Client: The target is a glycosyltransferase family 4 protein from Gammaproteobacteria, and its sequence is MKNKLVFLQPALPTYRVSFFESLIVKSNYDVEIYASPSDFLNVKTVQCKGLNLVGNFIKIGPFYWQVGLKVGDISEGDIIVISGNPRIINYMFLYLKCKLKKRKVIWWGQGWTAGSKGITSRIRRKLMLLADGIAVYTEKESKEISHRNIIGLNNGLDVKSIPTFDKKLEKKDEVIRLVFIGRLTEKANLNVLFKALSKVRVSYHLNIIGEGDIKNGLELLAEELDISSNITWHGKLFNNENISEITNLCDIFIYPGAVGLSLIHAFSLSLPALVHNDEDYHMPEFAAFKEDYNGVSFLRDNVESLSSVIESLDKNKLIQMSSNARNTVKESFNTEDMANRFCALIRKVNEENIN
The starting binder is DKKELIRSLLLGIFVVAKKDIKKMDPEEIFELFDLVTDFEGTNDREVLEELIKLLQKLAEKYGSSSFNRAAKILKKIRKKM

Folding the sequences together gives this model.
Amino acid sequence: MKNKLVFLQPALPTYRVSFFESLIVKSNYDVEIYASPSDFLNVKTVQCKGLNLVGNFIKIGPFYWQVGLKVGDISEGDIIVISGNPRIINYMFLYLKCKLKKRKVIWWGQGWTAGSKGITSRIRRKLMLLADGIAVYTEKESKEISHRNIIGLNNGLDVKSIPTFDKKLEKKDEVIRLVFIGRLTEKANLNVLFKALSKVRVSYHLNIIGEGDIKNGLELLAEELDISSNITWHGKLFNNENISEITNLCDIFIYPGAVGLSLIHAFSLSLPALVHNDEDYHMPEFAAFKEDYNGVSFLRDNVESLSSVIESLDKNKLIQMSSNARNTVKESFNTEDMANRFCALIRKVNEENIN
Amino acid sequence: DKKELIRSLLLGIFVVAKKDIKKMDPEEIFELFDLVTDFEGTNDREVLEELIKLLQKLAEKYGSSSFNRAAKILKKIRKKM
Repeated sequence: MKNKLVFLQPALPTYRVSFFESLIVKSNYDVEIYASPSDFLNVKTVQCKGLNLVGNFIKIGPFYWQVGLKVGDISEGDIIVISGNPRIINYMFLYLKCKLKKRKVIWWGQGWTAGSKGITSRIRRKLMLLADGIAVYTEKESKEISHRNIIGLNNGLDVKSIPTFDKKLEKKDEVIRLVFIGRLTEKANLNVLFKALSKVRVSYHLNIIGEGDIKNGLELLAEELDISSNITWHGKLFNNENISEITNLCDIFIYPGAVGLSLIHAFSLSLPALVHNDEDYHMPEFAAFKEDYNGVSFLRDNVESLSSVIESLDKNKLIQMSSNARNTVKESFNTEDMANRFCALIRKVNEENIN
Repeated sequence: DKKELIRSLLLGIFVVAKKDIKKMDPEEIFELFDLVTDFEGTNDREVLEELIKLLQKLAEKYGSSSFNRAAKILKKIRKKM
């Protein structure tokens, strides 16, 4: 009988399925995953081998309880992997109970919170450091944390499932074709982009893939700024094939707000990225970004900086950066590499048993 | 139904008895939440009886009107089972 590898996840989104499938194949464990149909951030769970659906979350002030979580006994050879969110009360009690019973516990979570240095972050770090192993989102985060068994997963996507096409060196025109992919919310900060585009003197076209509650306000702003004719609104597209049909015609991904897995997705589509330069105001996956290699940056919230960067874009350099962007996620920040890294963490945690 | 019972218990324990929880041994805290979890998973009358007994013991040990009130609510629910 194999030992169990038990995951407590608030939800199991589509982008995590290939990671767990790889882990089931690569590990010498029976993988069990406990997740709710939808979490407290409205992330929905999809079907995955080893999934055990539990009930939805109950909110109690700033804290959460996952209803129906019954994991059974964790035996000495088993490992439990807990989503590292101290606001989820029954995760933290199970975590501490397992530590008291001298069971192996892995903390899986972000090593730091974008833009936050408050008391919640300090409590989170103290709890995290009690774990037998720590999996953080990126290798950069792991280097900033002192722990005997820590690894950065380089959180990523199933890059092999995302279609791409080679870009041609010959161009028919000098139009800079930008693409935004994401939800149309205030956090996307598209107002800064629209204002910057109203000031550029180069020929451009902006493709918008997504939907959201601020779309009508953005359309009105585009009319006010006299840029509506340079924007195509594609709506929400779910299929990467349909997305790639649009993005294969585009030169660069643009996202004025905070990026995370959206950056990895853009690189998987062979798109260099135009993003802001303030690392503290991005998710950890920004560690994949390298100035002048797979993208270019502008000063955060600065319309003139963004306008200047757009005017300086060179199509020949963008073609080279397109290849570099794809190579970035082929080498790391993909789910197969994540699974290999997680298995390495498991081996490190188990070596302590031998001693 | 079941969600409302768990919510009522967590509100009673976490929000109202917060100061008393700070005084408890870690094993007492884990036993309490283990019994809540077990009842949630089974809706078993015997698990409910153990939870009532634990809440009464904690109420006496720490002088907690909050744990005593929680135990009384659960006794009313027991009568309906």
Every structure and every verdict on binding discussed here is computed, not measured at the bench.

Client: Trial 1 makes three mutations in the binder, Leu11→Lys + Thr37→Tyr + Glu40→Asp. How do they alter the way the binder recognises the target?

Consultant: Recognition is predicted to improve greatly, so all three carry forward into the reference. On helix 1, Leu11 rests against target Ile60, while Lys11 makes no lasting contact. On helix 2, Thr37 only grazes the target, whereas Tyr37 lies against Leu69, Lys70, Phe93 and Leu94 and its side chain hydrogen-bonds to the backbone of Val71. Asp40 keeps Glu40's contact with Val67 and its hydrogen bond to the backbone of Gly68, and adds one to Trp65. The larger, aromatic Tyr37 probably helps, but the three mutations are not separated.

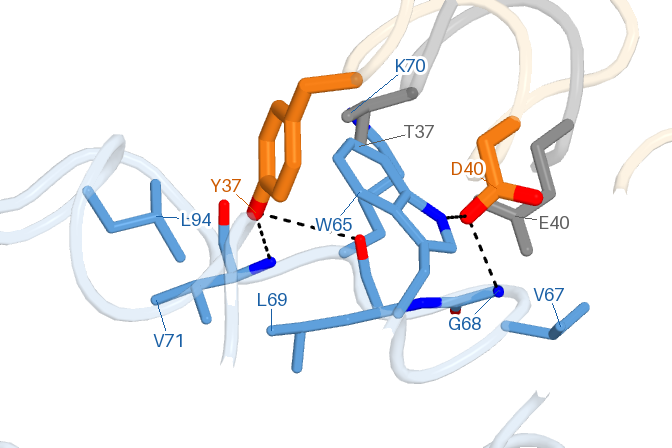
Close-up of binder mutations Thr37→Tyr and Glu40→Asp, old side chains gray and new ones orange, with target residues Trp65, Val67, Gly68, Leu69, Lys70, Val71 and Leu94 in blue. In every panel, a dashed line is a polar contact in that particular model; a bond that most other predictions lack is treated as absent in the text.

Client: Trial 2 is Leu10→Val, on helix 1 of the binder. Would you expect it to loosen the hold on the target?

Consultant: Yes, the hold is predicted to loosen severely, and the reference stays as it is. Leu10 sits against target Ile60. With Val10 the model finds no binding arrangement it trusts, so there are no new contacts to read. Val is smaller than Leu, and may fill this greasy spot less well.

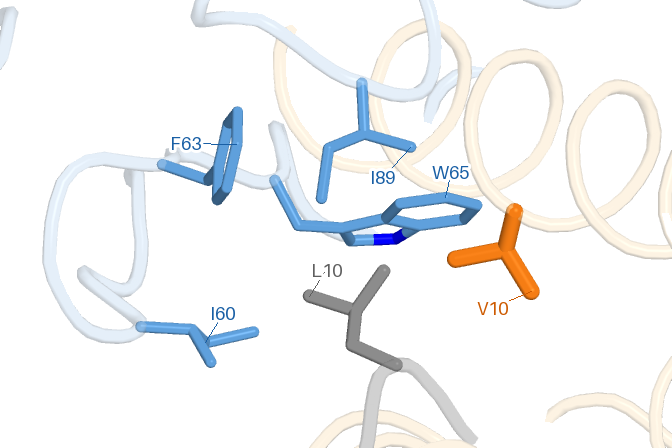
Close-up of binder mutation Leu10→Val, laid onto the earlier design's pose, with target residues Ile60, Phe63, Trp65 and Ile89.

Client: Trial 3 is Phe33→Tyr, on helix 2. How is the thermodynamic favourability of binding affected?

Consultant: It is predicted to go down sharply, so Phe33 stays. In the reference, Phe33 nestles among target residues Trp65, Ile89 and Phe93. The Tyr33 version gives no dependable complex. Tyr keeps the ring but adds a polar hydroxyl, which is probably unwelcome among such hydrophobic neighbours.

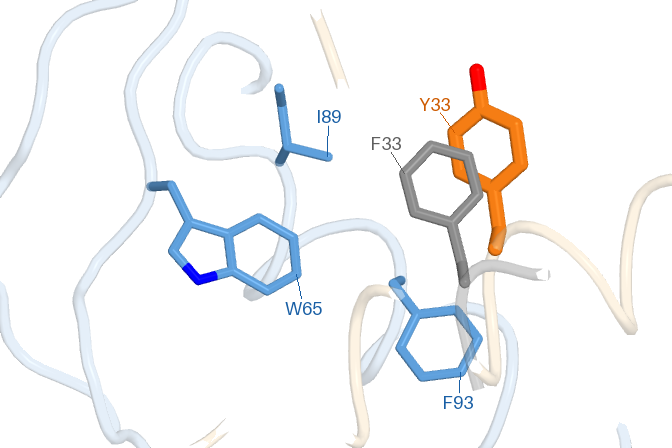
Close-up of binder mutation Phe33→Tyr, laid onto the earlier design's pose, with target residues Trp65, Ile89 and Phe93.

Client: Trial 4 goes back to helix 1 with Leu10→Gln. Does that make the binder bind the target better?

Consultant: No, it is predicted to bind far worse, and Leu10 is kept. Leu10's contact is with Ile60 of the target, and the Gln10 model offers no reliable placement to compare. The likely problem is polarity: Gln brings an amide to a spot where the target presents a purely hydrophobic side chain.

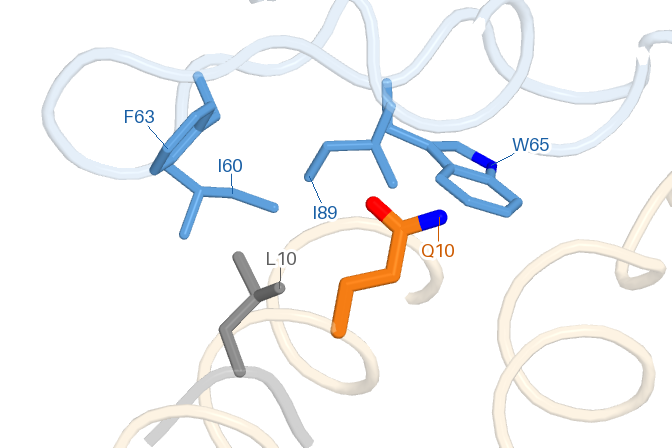
Close-up of binder mutation Leu10→Gln, laid onto the earlier design's pose, with target residues Ile60, Phe63, Trp65 and Ile89.

Client: Trial 5 combines Leu10→Ile on helix 1 with Asp34→Pro + Val36→Gly on helix 2. How does the set alter recognition of the target?

Consultant: Recognition is predicted to worsen greatly, and none of the three is kept. In the reference, Leu10 meets Ile60, Asp34 touches Phe93 and forms a salt bridge with Lys97, and Val36 covers part of Trp65. The new model is too uncertain to show what replaces them. Pro34 has no charge to offer Lys97 and Gly36 has no side chain to offer Trp65, which may both matter; the trial cannot apportion blame.

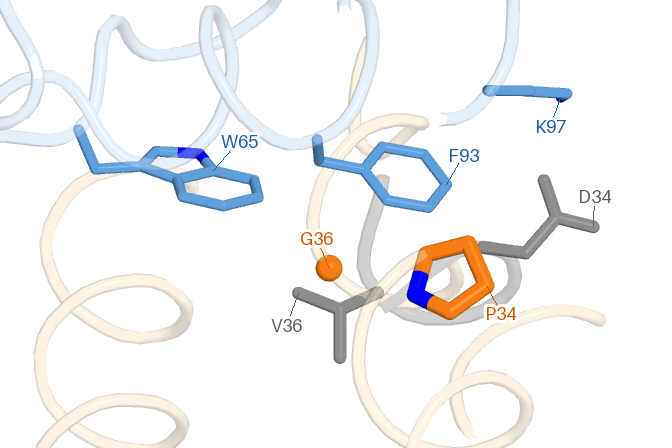
Close-up of binder mutations Asp34→Pro and Val36→Gly, laid onto the earlier design's pose, with target residues Trp65, Phe93 and Lys97.

Client: Trial 6 changes three helix 2 residues, Phe30→Arg + Phe33→Leu + Asp34→Glu. Would you expect them to loosen the binder's hold?

Consultant: Yes, the predicted hold loosens drastically, and the reference is unchanged. Phe30 normally lies on Phe93, Lys97 and Leu100 of the target, Phe33 on Trp65, Ile89 and Phe93, and Asp34 pairs with Lys97. In the new model the binder settles in a different position: Arg30 and Leu33 hold nothing steadily, and Glu34 merely brushes Ile60. Losing two aromatic rings at once is a plausible cause, though the mutations are not tested apart.

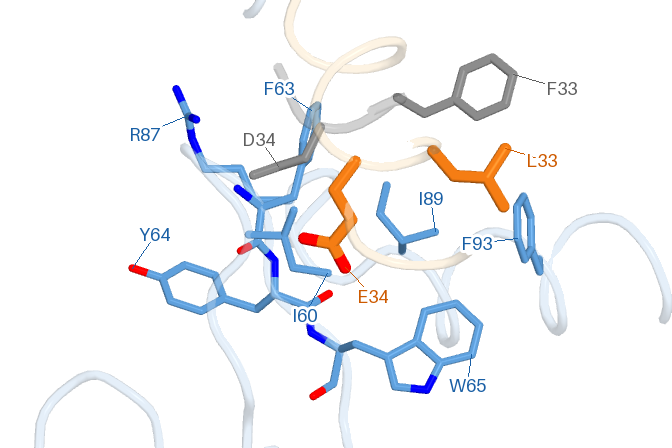
Close-up of binder mutations Phe33→Leu and Asp34→Glu, with the old binder laid onto the new pose and target residues Ile60, Phe63, Tyr64, Trp65, Arg87, Ile89 and Phe93.

Client: Trial 7 is Leu10→Ile + Phe33→Glu + Val36→Glu. How is the favourability of binding affected?

Consultant: It is predicted to fall steeply, so the reference stands. Leu10, Phe33 and Val36 all make hydrophobic contacts, with Ile60, with Trp65, Ile89 and Phe93, and with Trp65 respectively. No trustworthy pose emerges for the triple mutant. Two negative charges placed against hydrophobic target residues are the likeliest trouble, but the share of each mutation is unknown.

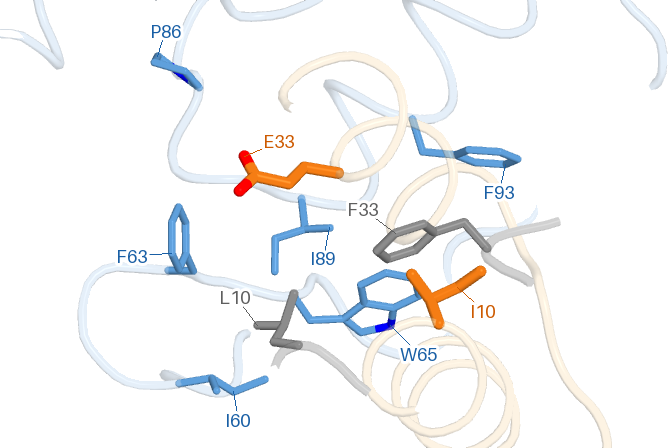
Close-up of binder mutations Phe33→Glu and Leu10→Ile, laid onto the earlier design's pose, with target residues Ile60, Phe63, Trp65, Pro86, Ile89 and Phe93.

Client: Trial 8 pairs Ile6→Val + Phe14→Trp on helix 1 with Tyr37→Ala on helix 2. Does the binder bind better?

Consultant: No, much worse by prediction, and all three are dropped. Val6 still touches Trp65 but trades Ile58 for Ile60. Phe14 rests on target Phe63, and Trp14 finds no stable partner. Tyr37 loses most: its contacts with Phe93 and Leu94 and its hydrogen bond to the backbone of Val71 vanish, leaving Ala37 just skimming Leu69 and Lys70. Ala is probably too small to reach what Tyr reaches, although the other two mutations may contribute.

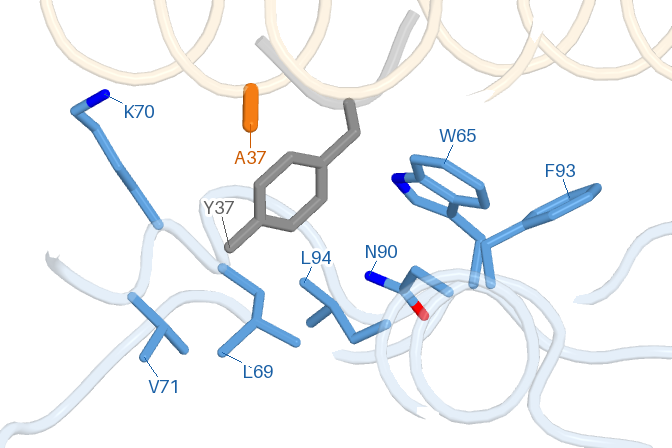
Close-up of binder mutation Tyr37→Ala, with target residues Trp65, Leu69, Lys70, Val71, Asn90, Phe93 and Leu94.

Client: Trial 9 is Gly41→Glu, near the end of helix 2. How does it alter recognition of the target?

Consultant: Recognition is predicted to worsen markedly, and Gly41 remains. Gly41 comes only lightly against target residues Gly68, Leu69 and Lys70. Glu41 leaves the model without a confident complex. Its charge could in principle suit Lys70, so bulk is the more likely objection: there may be little room for a side chain here.

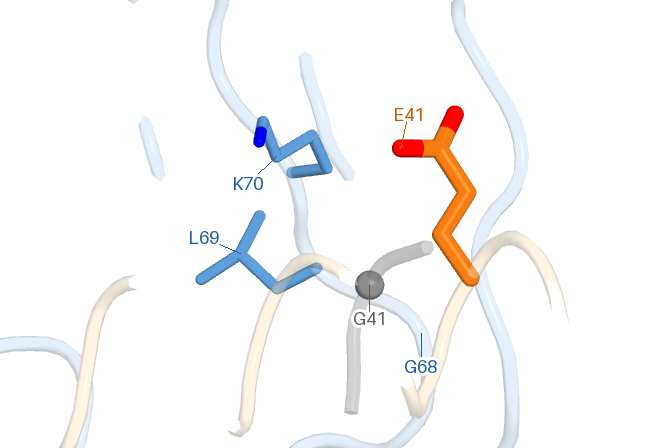
Close-up of binder mutation Gly41→Glu, with target residues Gly68, Leu69 and Lys70.

Client: Trial 10 is Ala17→Leu, on helix 1. Would you expect it to loosen the hold on the target?

Consultant: No, the hold is predicted to tighten clearly, and Leu17 joins the reference. Neither Ala17 nor Leu17 makes a lasting contact with the target, so the contacts do not explain the gain. The larger hydrophobic side chain might steady the binder itself, but that is a guess.

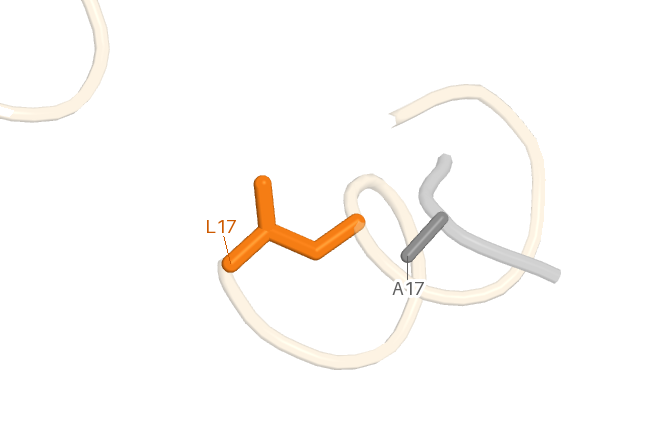
Close-up of binder mutation Ala17→Leu, with the old binder laid onto the new pose and no target residue close enough to be drawn.

Client: Trial 11 is Asp40→Tyr, on helix 2 of the updated reference. How is the favourability of binding affected?

Consultant: It is predicted to drop heavily, so Asp40 stays. Asp40 hydrogen-bonds to Trp65 and to the backbone of Gly68 and also lies against Val67. For Tyr40 no credible pose is available. Tyr is much bulkier and lacks the carboxylate, so it probably cannot stand in for a compact acid.

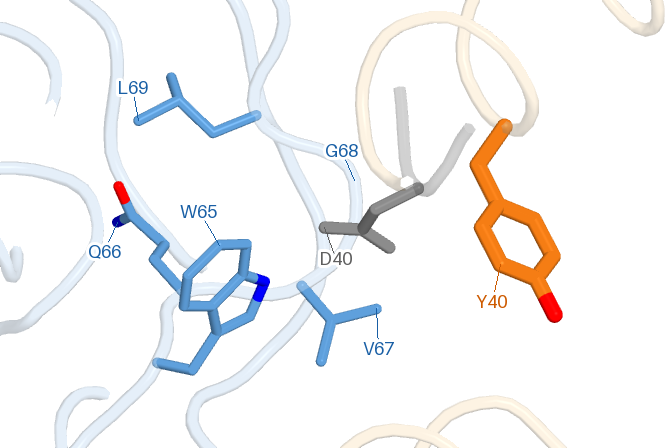
Close-up of binder mutation Asp40→Tyr, laid onto the earlier design's pose, with target residues Trp65, Gln66, Val67, Gly68 and Leu69.

Client: Trial 12 is Ala59→Asn, on helix 3. Does it make the binder bind the target better?

Consultant: No, predicted binding is far poorer, and Ala59 is retained. Ala59 makes no steady contact with the target, and the Asn59 model is not confident enough to interpret. Nothing at the interface accounts for the result; a larger, polar side chain may disturb the binder's own packing.

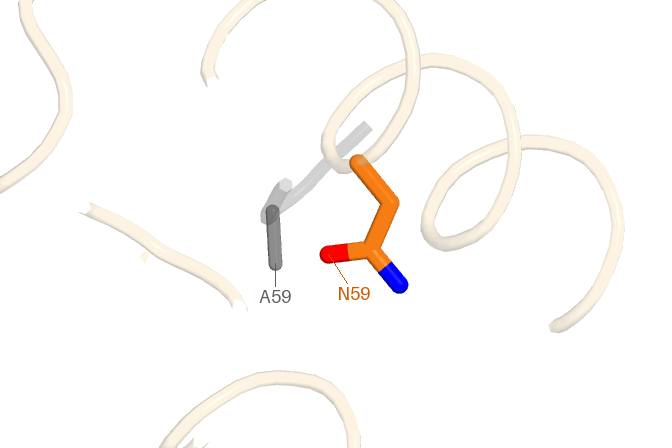
Close-up of binder mutation Ala59→Asn, laid onto the earlier design's pose, with no target residue close enough to be drawn.

Client: Trial 13 repeats Leu10→Val, now with Leu17 in the reference. How does it alter recognition?

Consultant: Recognition is predicted to worsen, plainly though not drastically, and Leu10 stays. This time the pose is readable. Val10 touches the same target residues as Leu10, Ile60 and Trp65, but nearby Phe14 loses Ile60 and Tyr37 loses Trp65. The smaller side chain probably fills the area less completely.

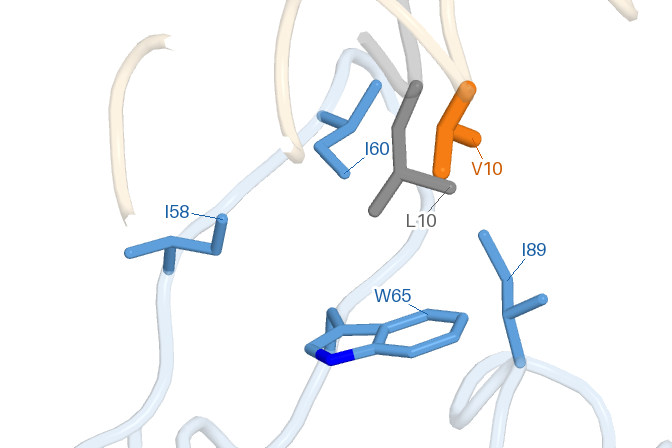
Close-up of binder mutation Leu10→Val, with target residues Ile58, Ile60, Trp65 and Ile89.

Client: Trial 14 is Asp1→Ser + Ile29→Ala + Gly41→Leu. Would you expect it to loosen the hold?

Consultant: Yes, the hold is predicted to weaken profoundly, and none of the three is adopted. Asp1 and Ile29 have no steady target contact in the reference, and Gly41 has only its light touch on Gly68, Leu69 and Lys70. The new pose is unreliable. Crowding by Leu41 is a possible cause, but the trial does not isolate it.

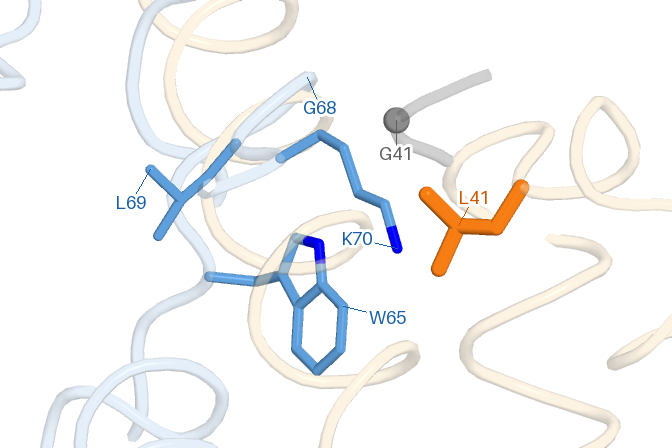
Close-up of binder mutation Gly41→Leu, laid onto the earlier design's pose, with target residues Trp65, Gly68, Leu69 and Lys70.

Client: Which design stands as the best overall?

Consultant: The reference from Trial 10, carrying Leu11→Lys, Ala17→Leu, Thr37→Tyr and Glu40→Asp, is predicted to bind far better than the start: DKKELIRSLLKGIFVVLKKDIKKMDPEEIFELFDLVYDFDGTNDREVLEELIKLLQKLAEKYGSSSFNRAAKILKKIRKKM

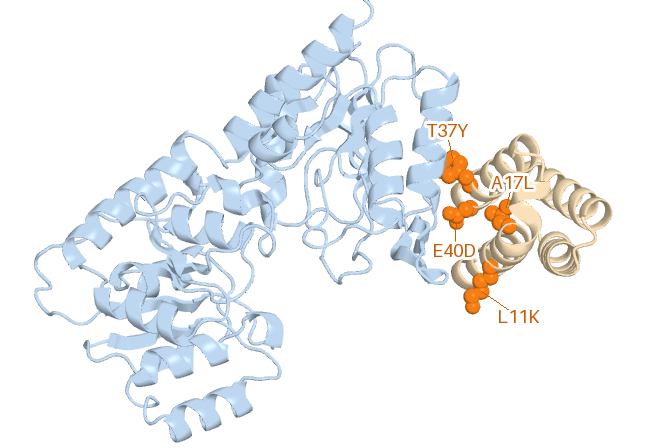
The whole final complex, target in pale blue and binder in pale orange, with the side chains that differ from the start as orange spheres.

Client: What does this target want from a binder?

Consultant: The predictions favor two helices that cover a hydrophobic strip and end in a few polar contacts. On helix 1, position 10 wants Leu against Ile60 and Trp65: Val fails twice and Gln once, each alone, while Ile fails only in company. Ile6 and Phe14 add hydrophobic cover over Ile58, Ile60, Phe63, Trp65 and Ile89.

On helix 2, position 33 wants Phe, since even Tyr alone is rejected. Phe30 and Val36 look best left hydrophobic, and Asp34 best left to pair with Lys97, though these are tested only in groups. Position 37 appears to want a large aromatic with a polar tip, like Tyr, to reach Leu69, Lys70, Phe93, Leu94 and the backbone of Val71; that too rests on grouped mutations. Position 40 favors a short acid, and Tyr is a poor substitute.

What to avoid is polarity or charge among the hydrophobic contacts, and probably any side chain at Gly41, where Glu fails alone and Leu fails in a group. Positions off the interface count as well: Leu17 helps and Asn59 hurts, for reasons the contacts do not show.